# Designing a minibinder for a HicB family antitoxin

The target is a type II toxin-antitoxin system HicB family antitoxin from Lactiplantibacillus: MKHDLAIYPAIFEPTDGLIMVSFPDVPAVHTFGDNDVEATLMATDALALALYGESRPKPSAVADVQLKANQYLVMITVDMDEARRKITRPTVRKNVTIPADLEILARKQGLNFSEVLTKALRTQLHA

The starting design is a 63-residue minibinder: SVDIEGLSLEELRELNEEYVPRIRSPEIKDWVRAAWRNAEGNLEAARRVLESVRRYVERKEAQ

In silico complex, binder last:
């Protein structure tokens, strides 16, 4: 089974006892950690949250990332299937009936029925 | 110290607003705000950010 992986370069910068993390391809994402391991875990979480439900920018090639003297690059990998499970709020199971022609078309496009239904409900409920 | 694990998202937001002014570095303050903004819609992520902020603030104040 194929995993939906999102892989982006992150810039790590030690500053004042923290490691500051930014993403050249996702400029709104900033995070930090006490050390490389924590900063990596925080970067993975922050990237997952920023990409969740969004179209994904093209990752920069490593060679194209400009680094200052006190910075280093870490490639951050997010399993987006796992991230969607971890970010998901508590859910309930509901049995529904839909027209068969719609089921066939949705299956051919690879649509996730729960995601489609949830988005429609949020829109109608202003939630 | 406050038990972050039991707080709601709104309580975590209020606690973050209490910690941020205690950060002396304008650069780090801005990064903490950005990290919070990214995490604030998810309870577990918001808790992790706030735990890191608390550790940083308390470390600096102990020095």

The binder's second and third helices lie across target strands bearing L18, M20, H30 and F32. Beside these, a target helix presents nonpolar M42, A46, L49 and A50, while target D16, D34, E38 and D45 supply negative charge. All complexes here are computed models, and all binding outcomes are predictions drawn from them, not measurements.

Mutations are always in the binder. Each variant is made from the working design, the best so far, and compared with it.

## Along the target's helix

Variant 1 is A45L/S52R. In helix 3, binder A45 grazes target L49, and S52 rests on target F32. True or false: the variant and the starting design are predicted to bind about equally?

Result: False. The variant is predicted to bind better and becomes the working design. L45 reaches target D45, A46 and L49, while R52 lies along target F32 and M42 and forms a salt bridge with E38. Added burial and charge pairing may both contribute.

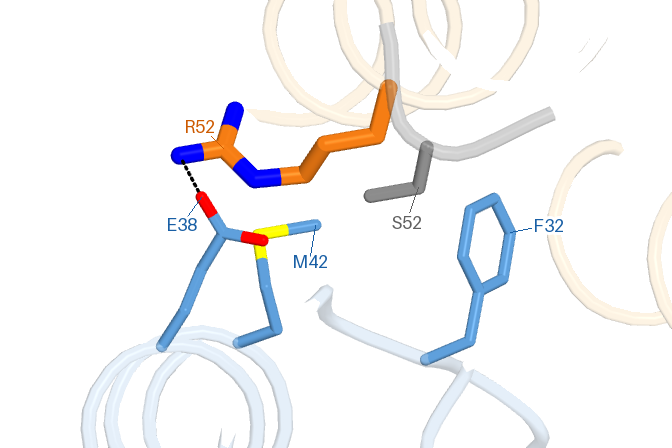
S52R beside target F32, E38 and M42, with the old side chain gray, the new one orange and target residues blue. Dashes in these pictures mark polar contacts in a single prediction; the description keeps to bonds found in a majority of the models.

Variant 2 is N38F/V53T. Binder N38, in helix 2, skims the target around V29, A46 and L49, and V53, in helix 3, meets target F32. The pair would impair predicted recognition: true?

Result: Not true. Predicted recognition improves, and this becomes the working design. F38 settles against target V29, A46, L49 and A50, while T53 only brushes target F32. Covering a nonpolar patch with a ring is a plausible gain, though neither mutation is tested alone.

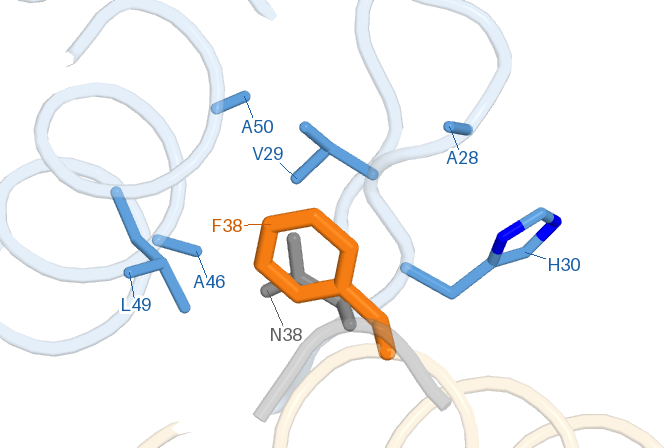
N38F among target A28, V29, H30, A46, L49 and A50.

## Across the target's strands

Variant 3 is S25N/I28V. Binder S25, in a loop, grazes target D16, and I28, in helix 2, covers target T15, L18 and M20. Does the target gain a stronger predicted partner?

Result: No, an equivalent one in the model, so the working design stays. N25 hydrogen-bonds to target D16, while V28 keeps only target M20. The new bond may offset the lost packing.

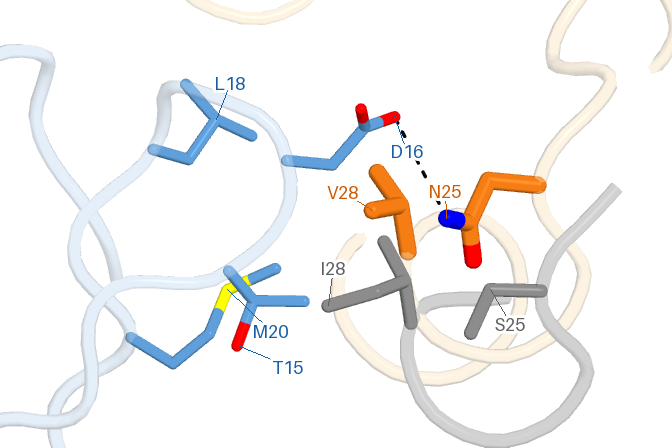
S25N and I28V near target T15, D16, L18 and M20.

Variant 4 is A34S/R48Y. Binder A34, in helix 2, touches target H30. Binder R48, in helix 3, lies on target M42 and pairs with D45. Does the change help, hurt or do neither?

Result: It hurts predicted binding badly and is dropped. S34 scarcely reaches target H30. Y48 hydrogen-bonds to target T31 and the M42 backbone, but the salt bridge to D45 disappears, as does that between binder R55 and target E38. The new bonds seem a poor trade for charge pairing, though A34S may share the blame.

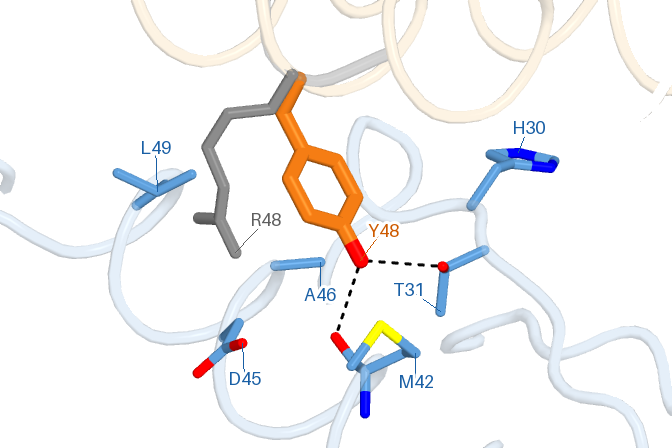
R48Y near target T31, M42, D45, A46 and L49, with the old binder laid onto the new pose.

Variant 5 is A35E/F38M. Binder A35, in helix 2, sits against target H30 and F32, and F38 covers target V29, A46, L49 and A50. True or false: predicted binding changes very little?

Result: False. Predicted binding deteriorates sharply, and the variant is discarded. E35 hydrogen-bonds to target T31 but leaves F32, and M38 loses target L49. Burying a carboxylate where a methyl group fitted is probably costly, and losing the ring may add to the cost.

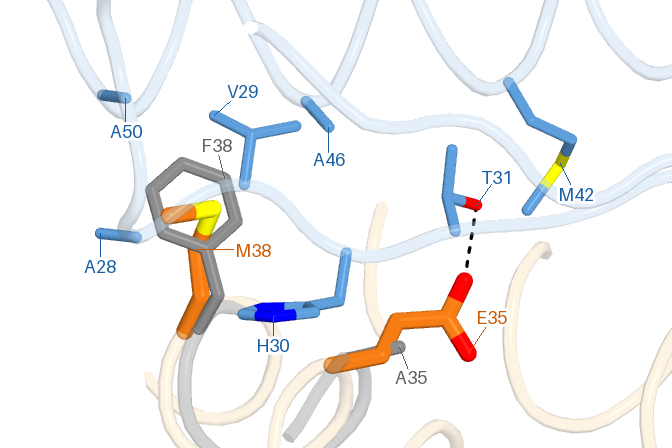
A35E and F38M near target V29, H30, T31, A46 and A50, with the old binder laid onto the new pose.

Variant 6 is I28V/A34L. Binder I28 contacts target T15, L18 and M20, and A34 contacts target H30. The claim is that variant and working design bind about equally in the model. True or false?

Result: False. The variant is predicted to bind far worse and is dropped. The binder adopts a different pose, with V28 only brushing target M20 and H30, and L34 target A28. Since variant 3 tolerates V28, leucine at 34 is the likelier cause.

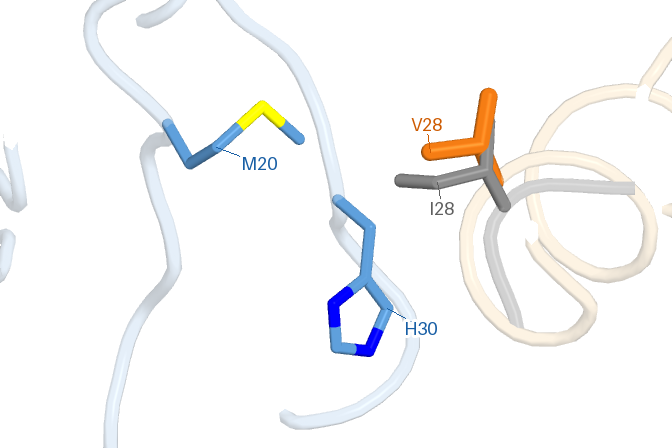
I28V near target M20 and H30, with the old binder laid onto the new pose.

## Around target F32

Variant 7 is A34F/R52L. Binder A34 touches target H30, while R52 lies along target F32 and M42 and pairs with E38. These mutations would impair predicted recognition: true?

Result: Not true. Predicted recognition stays steady, and the working design stands. F34 keeps target H30, and L52 meets target F32, G33 and M42. The salt bridge from position 52 looks dispensable, and size alone cannot explain the apparent trouble with L34. A flat ring may suit the histidine better than a branched chain does.

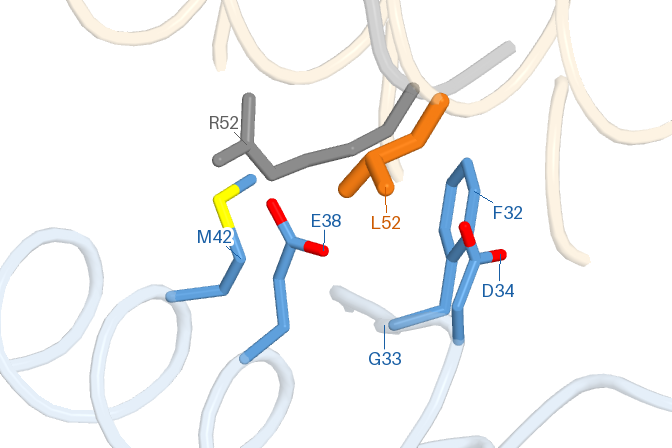
R52L beside target F32, G33, D34, E38 and M42.

Variant 8 is V49M/T53V. In helix 3, binder V49 presses against target F32, which T53 only grazes. Is this a stronger predicted partner?

Result: No, it is predicted to be weaker and is set aside. M49 and V53 both lie against target F32, so the contacts do not explain the loss. Methionine may fit less well than compact valine, or T53 may have value of its own.

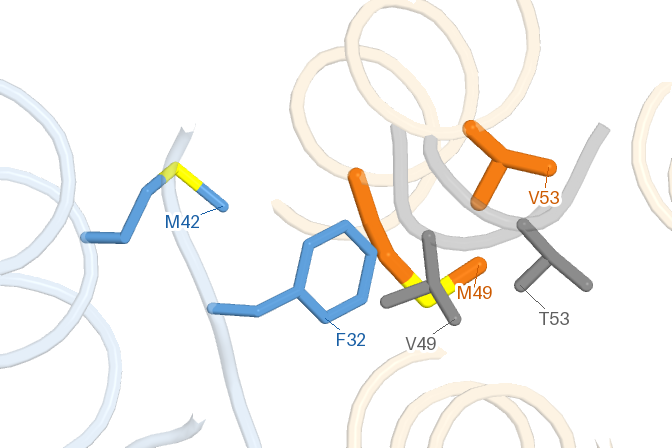
V49M and T53V near target F32 and M42.

Variant 9 is L45A/R52S, restoring the starting residues at both positions. Binder L45 now touches target A46, and R52 engages target F32, E38 and M42. Is this helpful, harmful or neutral?

Result: Neutral for predicted binding, so L45 and R52 stay. A45 hardly reaches target L49, and S52 retains only target F32. The pair that helps in variant 1 appears to matter less once F38 and T53 are present, a sign that a mutation's value depends on its background.

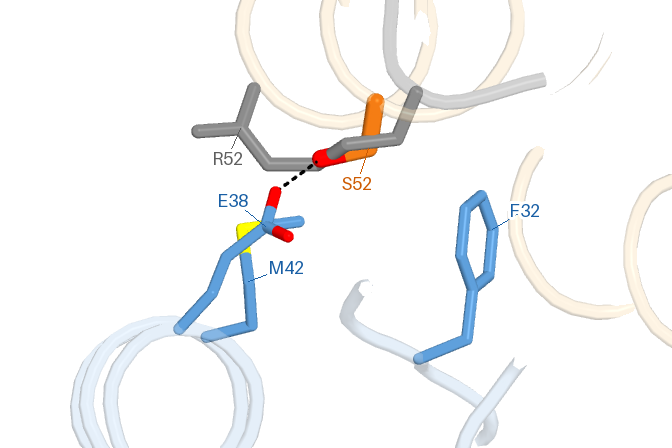
R52S beside target F32, E38 and M42.

## The patches at target L49 and M20

Variant 10 is F38I/N42D. Binder F38 covers target V29, A46, L49 and A50, and N42, in the following loop, touches target L49. True or false: modelled binding changes very little?

Result: True, modelled binding is similar, and the working design is unchanged. I38 contacts target A28, V29 and A46, while D42 stays on target L49. Position 38 apparently need not be aromatic, since a branched nonpolar side chain serves here.

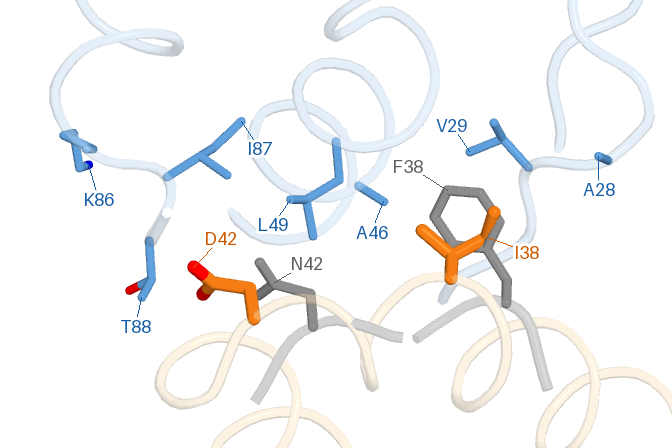
F38I and N42D near target A28, V29, A46, L49 and I87.

Variant 11 is I28W/L45F. Binder I28 rests on target T15, L18 and M20, and L45 on target A46. Is it true that variant and working design are expected to bind about equally?

Result: True, they are predicted to be about equal, and neither mutation is kept. W28 adds target F32 and a hydrogen bond to the T15 backbone. F45 spreads over target M42, D45, A46 and L49. However, binder W31 loses target V21 and binder F38 loses target L49, so the larger rings may gain at their neighbours' expense.

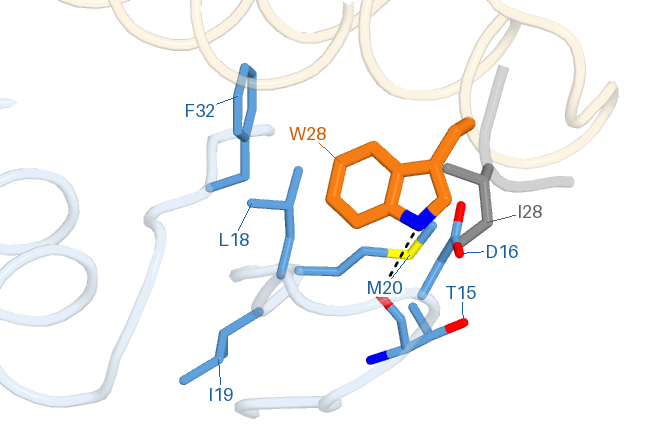
I28W among target T15, D16, L18, M20 and F32.

Variant 12 is A34H/N42P. Binder A34 meets target H30, and N42 meets target L49. Would the pair impair predicted recognition?

Result: Yes, predicted recognition is impaired, and the variant is dropped. Both new residues keep those partners, though binder L45 loses target A46. The contacts explain little. Proline may constrain the loop before helix 3, or histidine may be too polar for position 34.

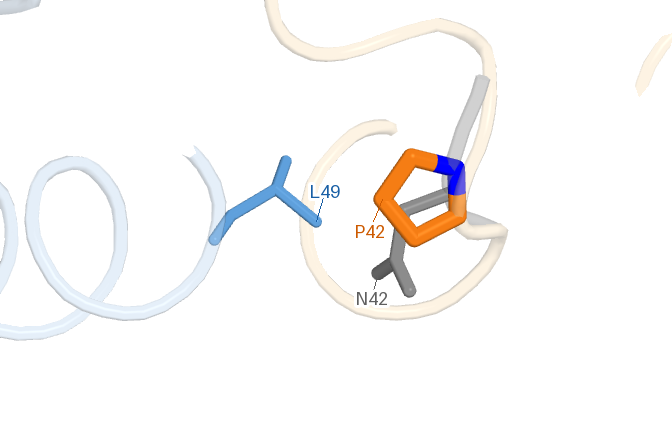
N42P beside target L49, with the old binder laid onto the new pose.

## The acidic residues and neighbouring surfaces

Variant 13 is V49A/R55L. Binder V49 sits on target F32, and R55, also in helix 3, forms salt bridges with target D34 and E38. Does the model give the target a stronger partner?

Result: No, a far weaker predicted partner, which is discarded. A49 has no lasting target contact, and L55 trades the salt bridges for contact with target F32. A gap beside that ring and the lost charge pairing could both contribute.

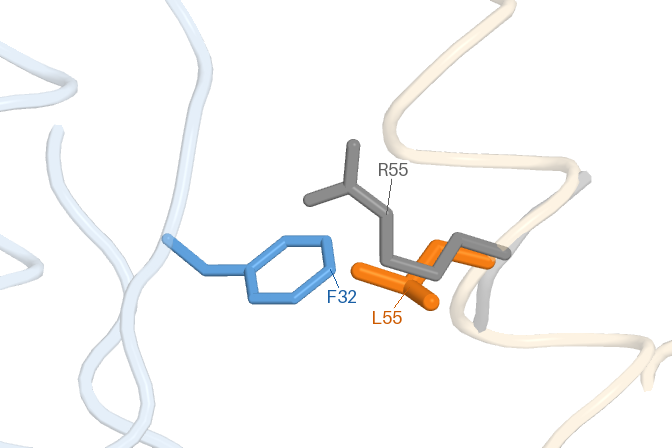
R55L beside target F32, with the old binder laid onto the new pose.

Variant 14 is A34L/F38L. Binder A34 touches target H30, and F38 spans target V29, A46, L49 and A50. How does it rate: helps, hurts or neutral?

Result: It hurts predicted binding greatly and is not kept. The pose shifts, leaving L34 just brushing target A28 and L38 resting only on target L49. As in variant 6, leucine at 34 accompanies a displaced binder, which suggests a poor fit against target H30.

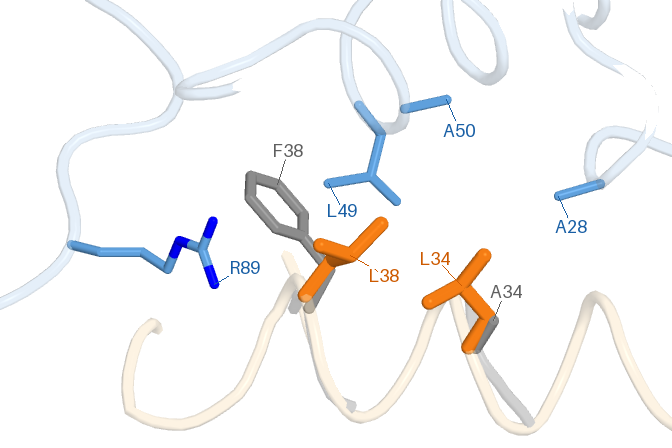
A34L and F38L near target A28, L49, A50 and R89, with the old binder laid onto the new pose.

Variant 15 is N42E/R55Q. Binder N42 contacts target L49, and R55 pairs with target D34 and E38. True or false: predicted binding hardly changes?

Result: True. Predicted binding holds, and the working design stays. E42 keeps target L49, while Q55 only grazes target D34. These salt bridges seem expendable, so the loss in variant 13 more likely comes from V49A, or from leucine in particular at 55.

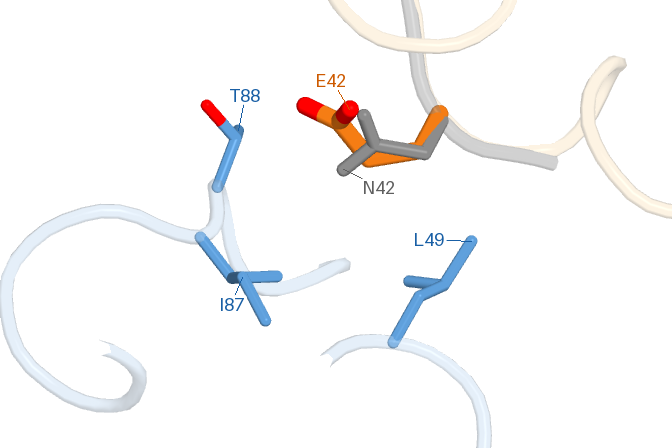
N42E near target L49, I87 and T88.

Variant 16 is I28N/R48M. Binder I28 covers target T15, L18 and M20, while R48 touches target M42 and pairs with D45. The claim is that predicted binding roughly matches the working design's. True or false?

Result: False. Predicted binding is far worse, and the variant is dropped. The model cannot place the binder reliably, so no new contacts can be read. As in variant 4, a large loss accompanies removal of R48, although polar asparagine facing target L18 and M20 could also be responsible.

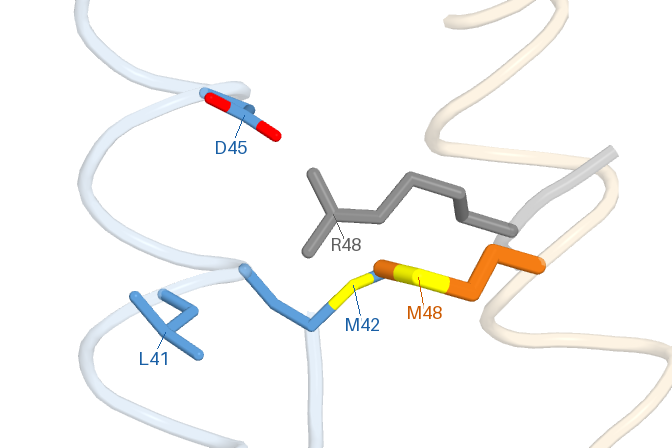
R48M near target L41, M42 and D45, with the variant laid onto the earlier design's pose.

Variant 17 is I28T/R52E. Binder I28 lies on target T15, L18 and M20, and R52 contacts target F32 and M42 while pairing with E38. Predicted recognition would suffer: true?

Result: Not true. It stays steady in the model, and the working design remains. T28 swaps its packing for a hydrogen bond to target D16. E52 keeps target F32 and M42 despite lying near acidic D34 and E38. Charge seems to matter little at 52, perhaps because the side chain's tip can stay in water.

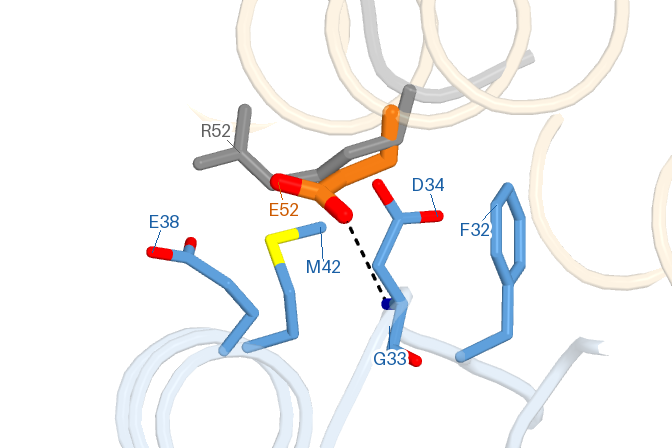
R52E beside target F32, G33, D34, E38 and M42.

Variant 18 is I28V/R55H. Binder I28 meets target T15, L18 and M20, and R55 bridges to target D34 and E38. Is the variant expected to be a stronger partner?

Result: No, it is predicted to be equivalent and is not adopted. V28 keeps target T15 and M20. H55 hydrogen-bonds to target D34, which also gains a salt bridge from binder R52. That neighbouring arginine may cover for the one removed.

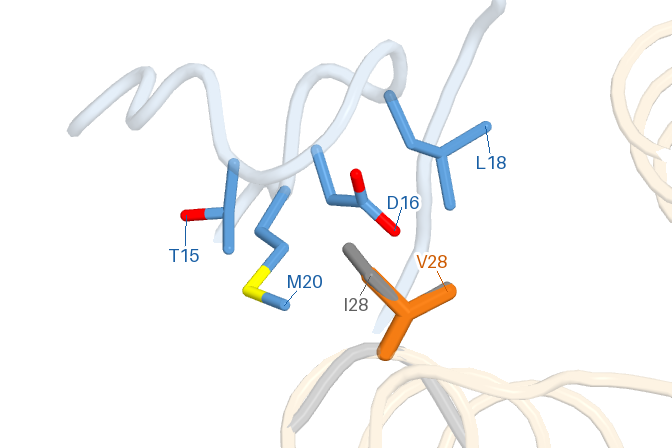
I28V near target T15, D16, L18 and M20, with the old binder laid onto the new pose.

## The whole interface

The best design overall is variant 2, which carries N38F/A45L/S52R/V53T relative to the start. It is predicted to bind far better than the starting design, with a confidently modelled interface.

Its sequence is: SVDIEGLSLEELRELNEEYVPRIRSPEIKDWVRAAWRFAEGNLELARRVLERTRRYVERKEAQ

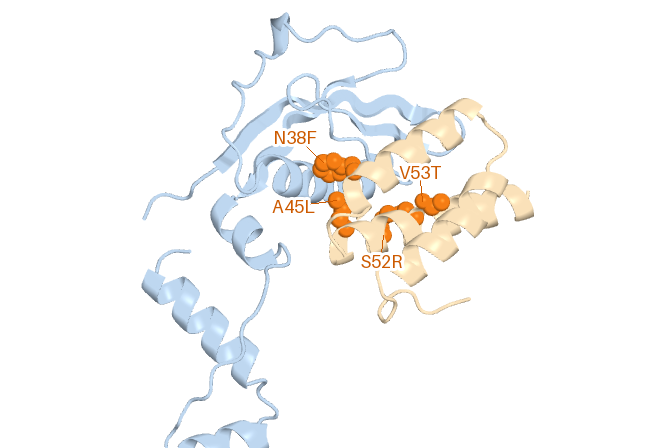
The final complex, with the target pale blue, the binder pale orange and side chains that differ from the start as orange spheres.

Because mutations come in pairs, preferences at single positions are inferences. The predictions favor a close nonpolar fit around target H30 and F32, made by binder W31, V32, A34, A35 and V49. They also favor phenylalanine or isoleucine at binder position 38 over target V29 and A46, and arginine at 48 opposite target D45. Binder Y56, R59 and K60 add polar bonds to target D16, G17 and D34, though they, like W31 and V32, are never varied.

Other binder positions allow more freedom. Position 28 accepts valine, threonine or tryptophan, 45 accepts alanine or phenylalanine, and 42 accepts an acid. Neither 52 nor 55 appears to need its salt bridges.

The predictions argue most consistently against leucine at 34, replacing R48 and resizing V49. They also disfavor, on thinner evidence, glutamate at 35, proline at 42, asparagine at 28, serine or histidine at 34, methionine or leucine at 38, and leucine at 55. Overall, they favor preserving the snug central fit and the charge pair with target D45 over simply adding contacts.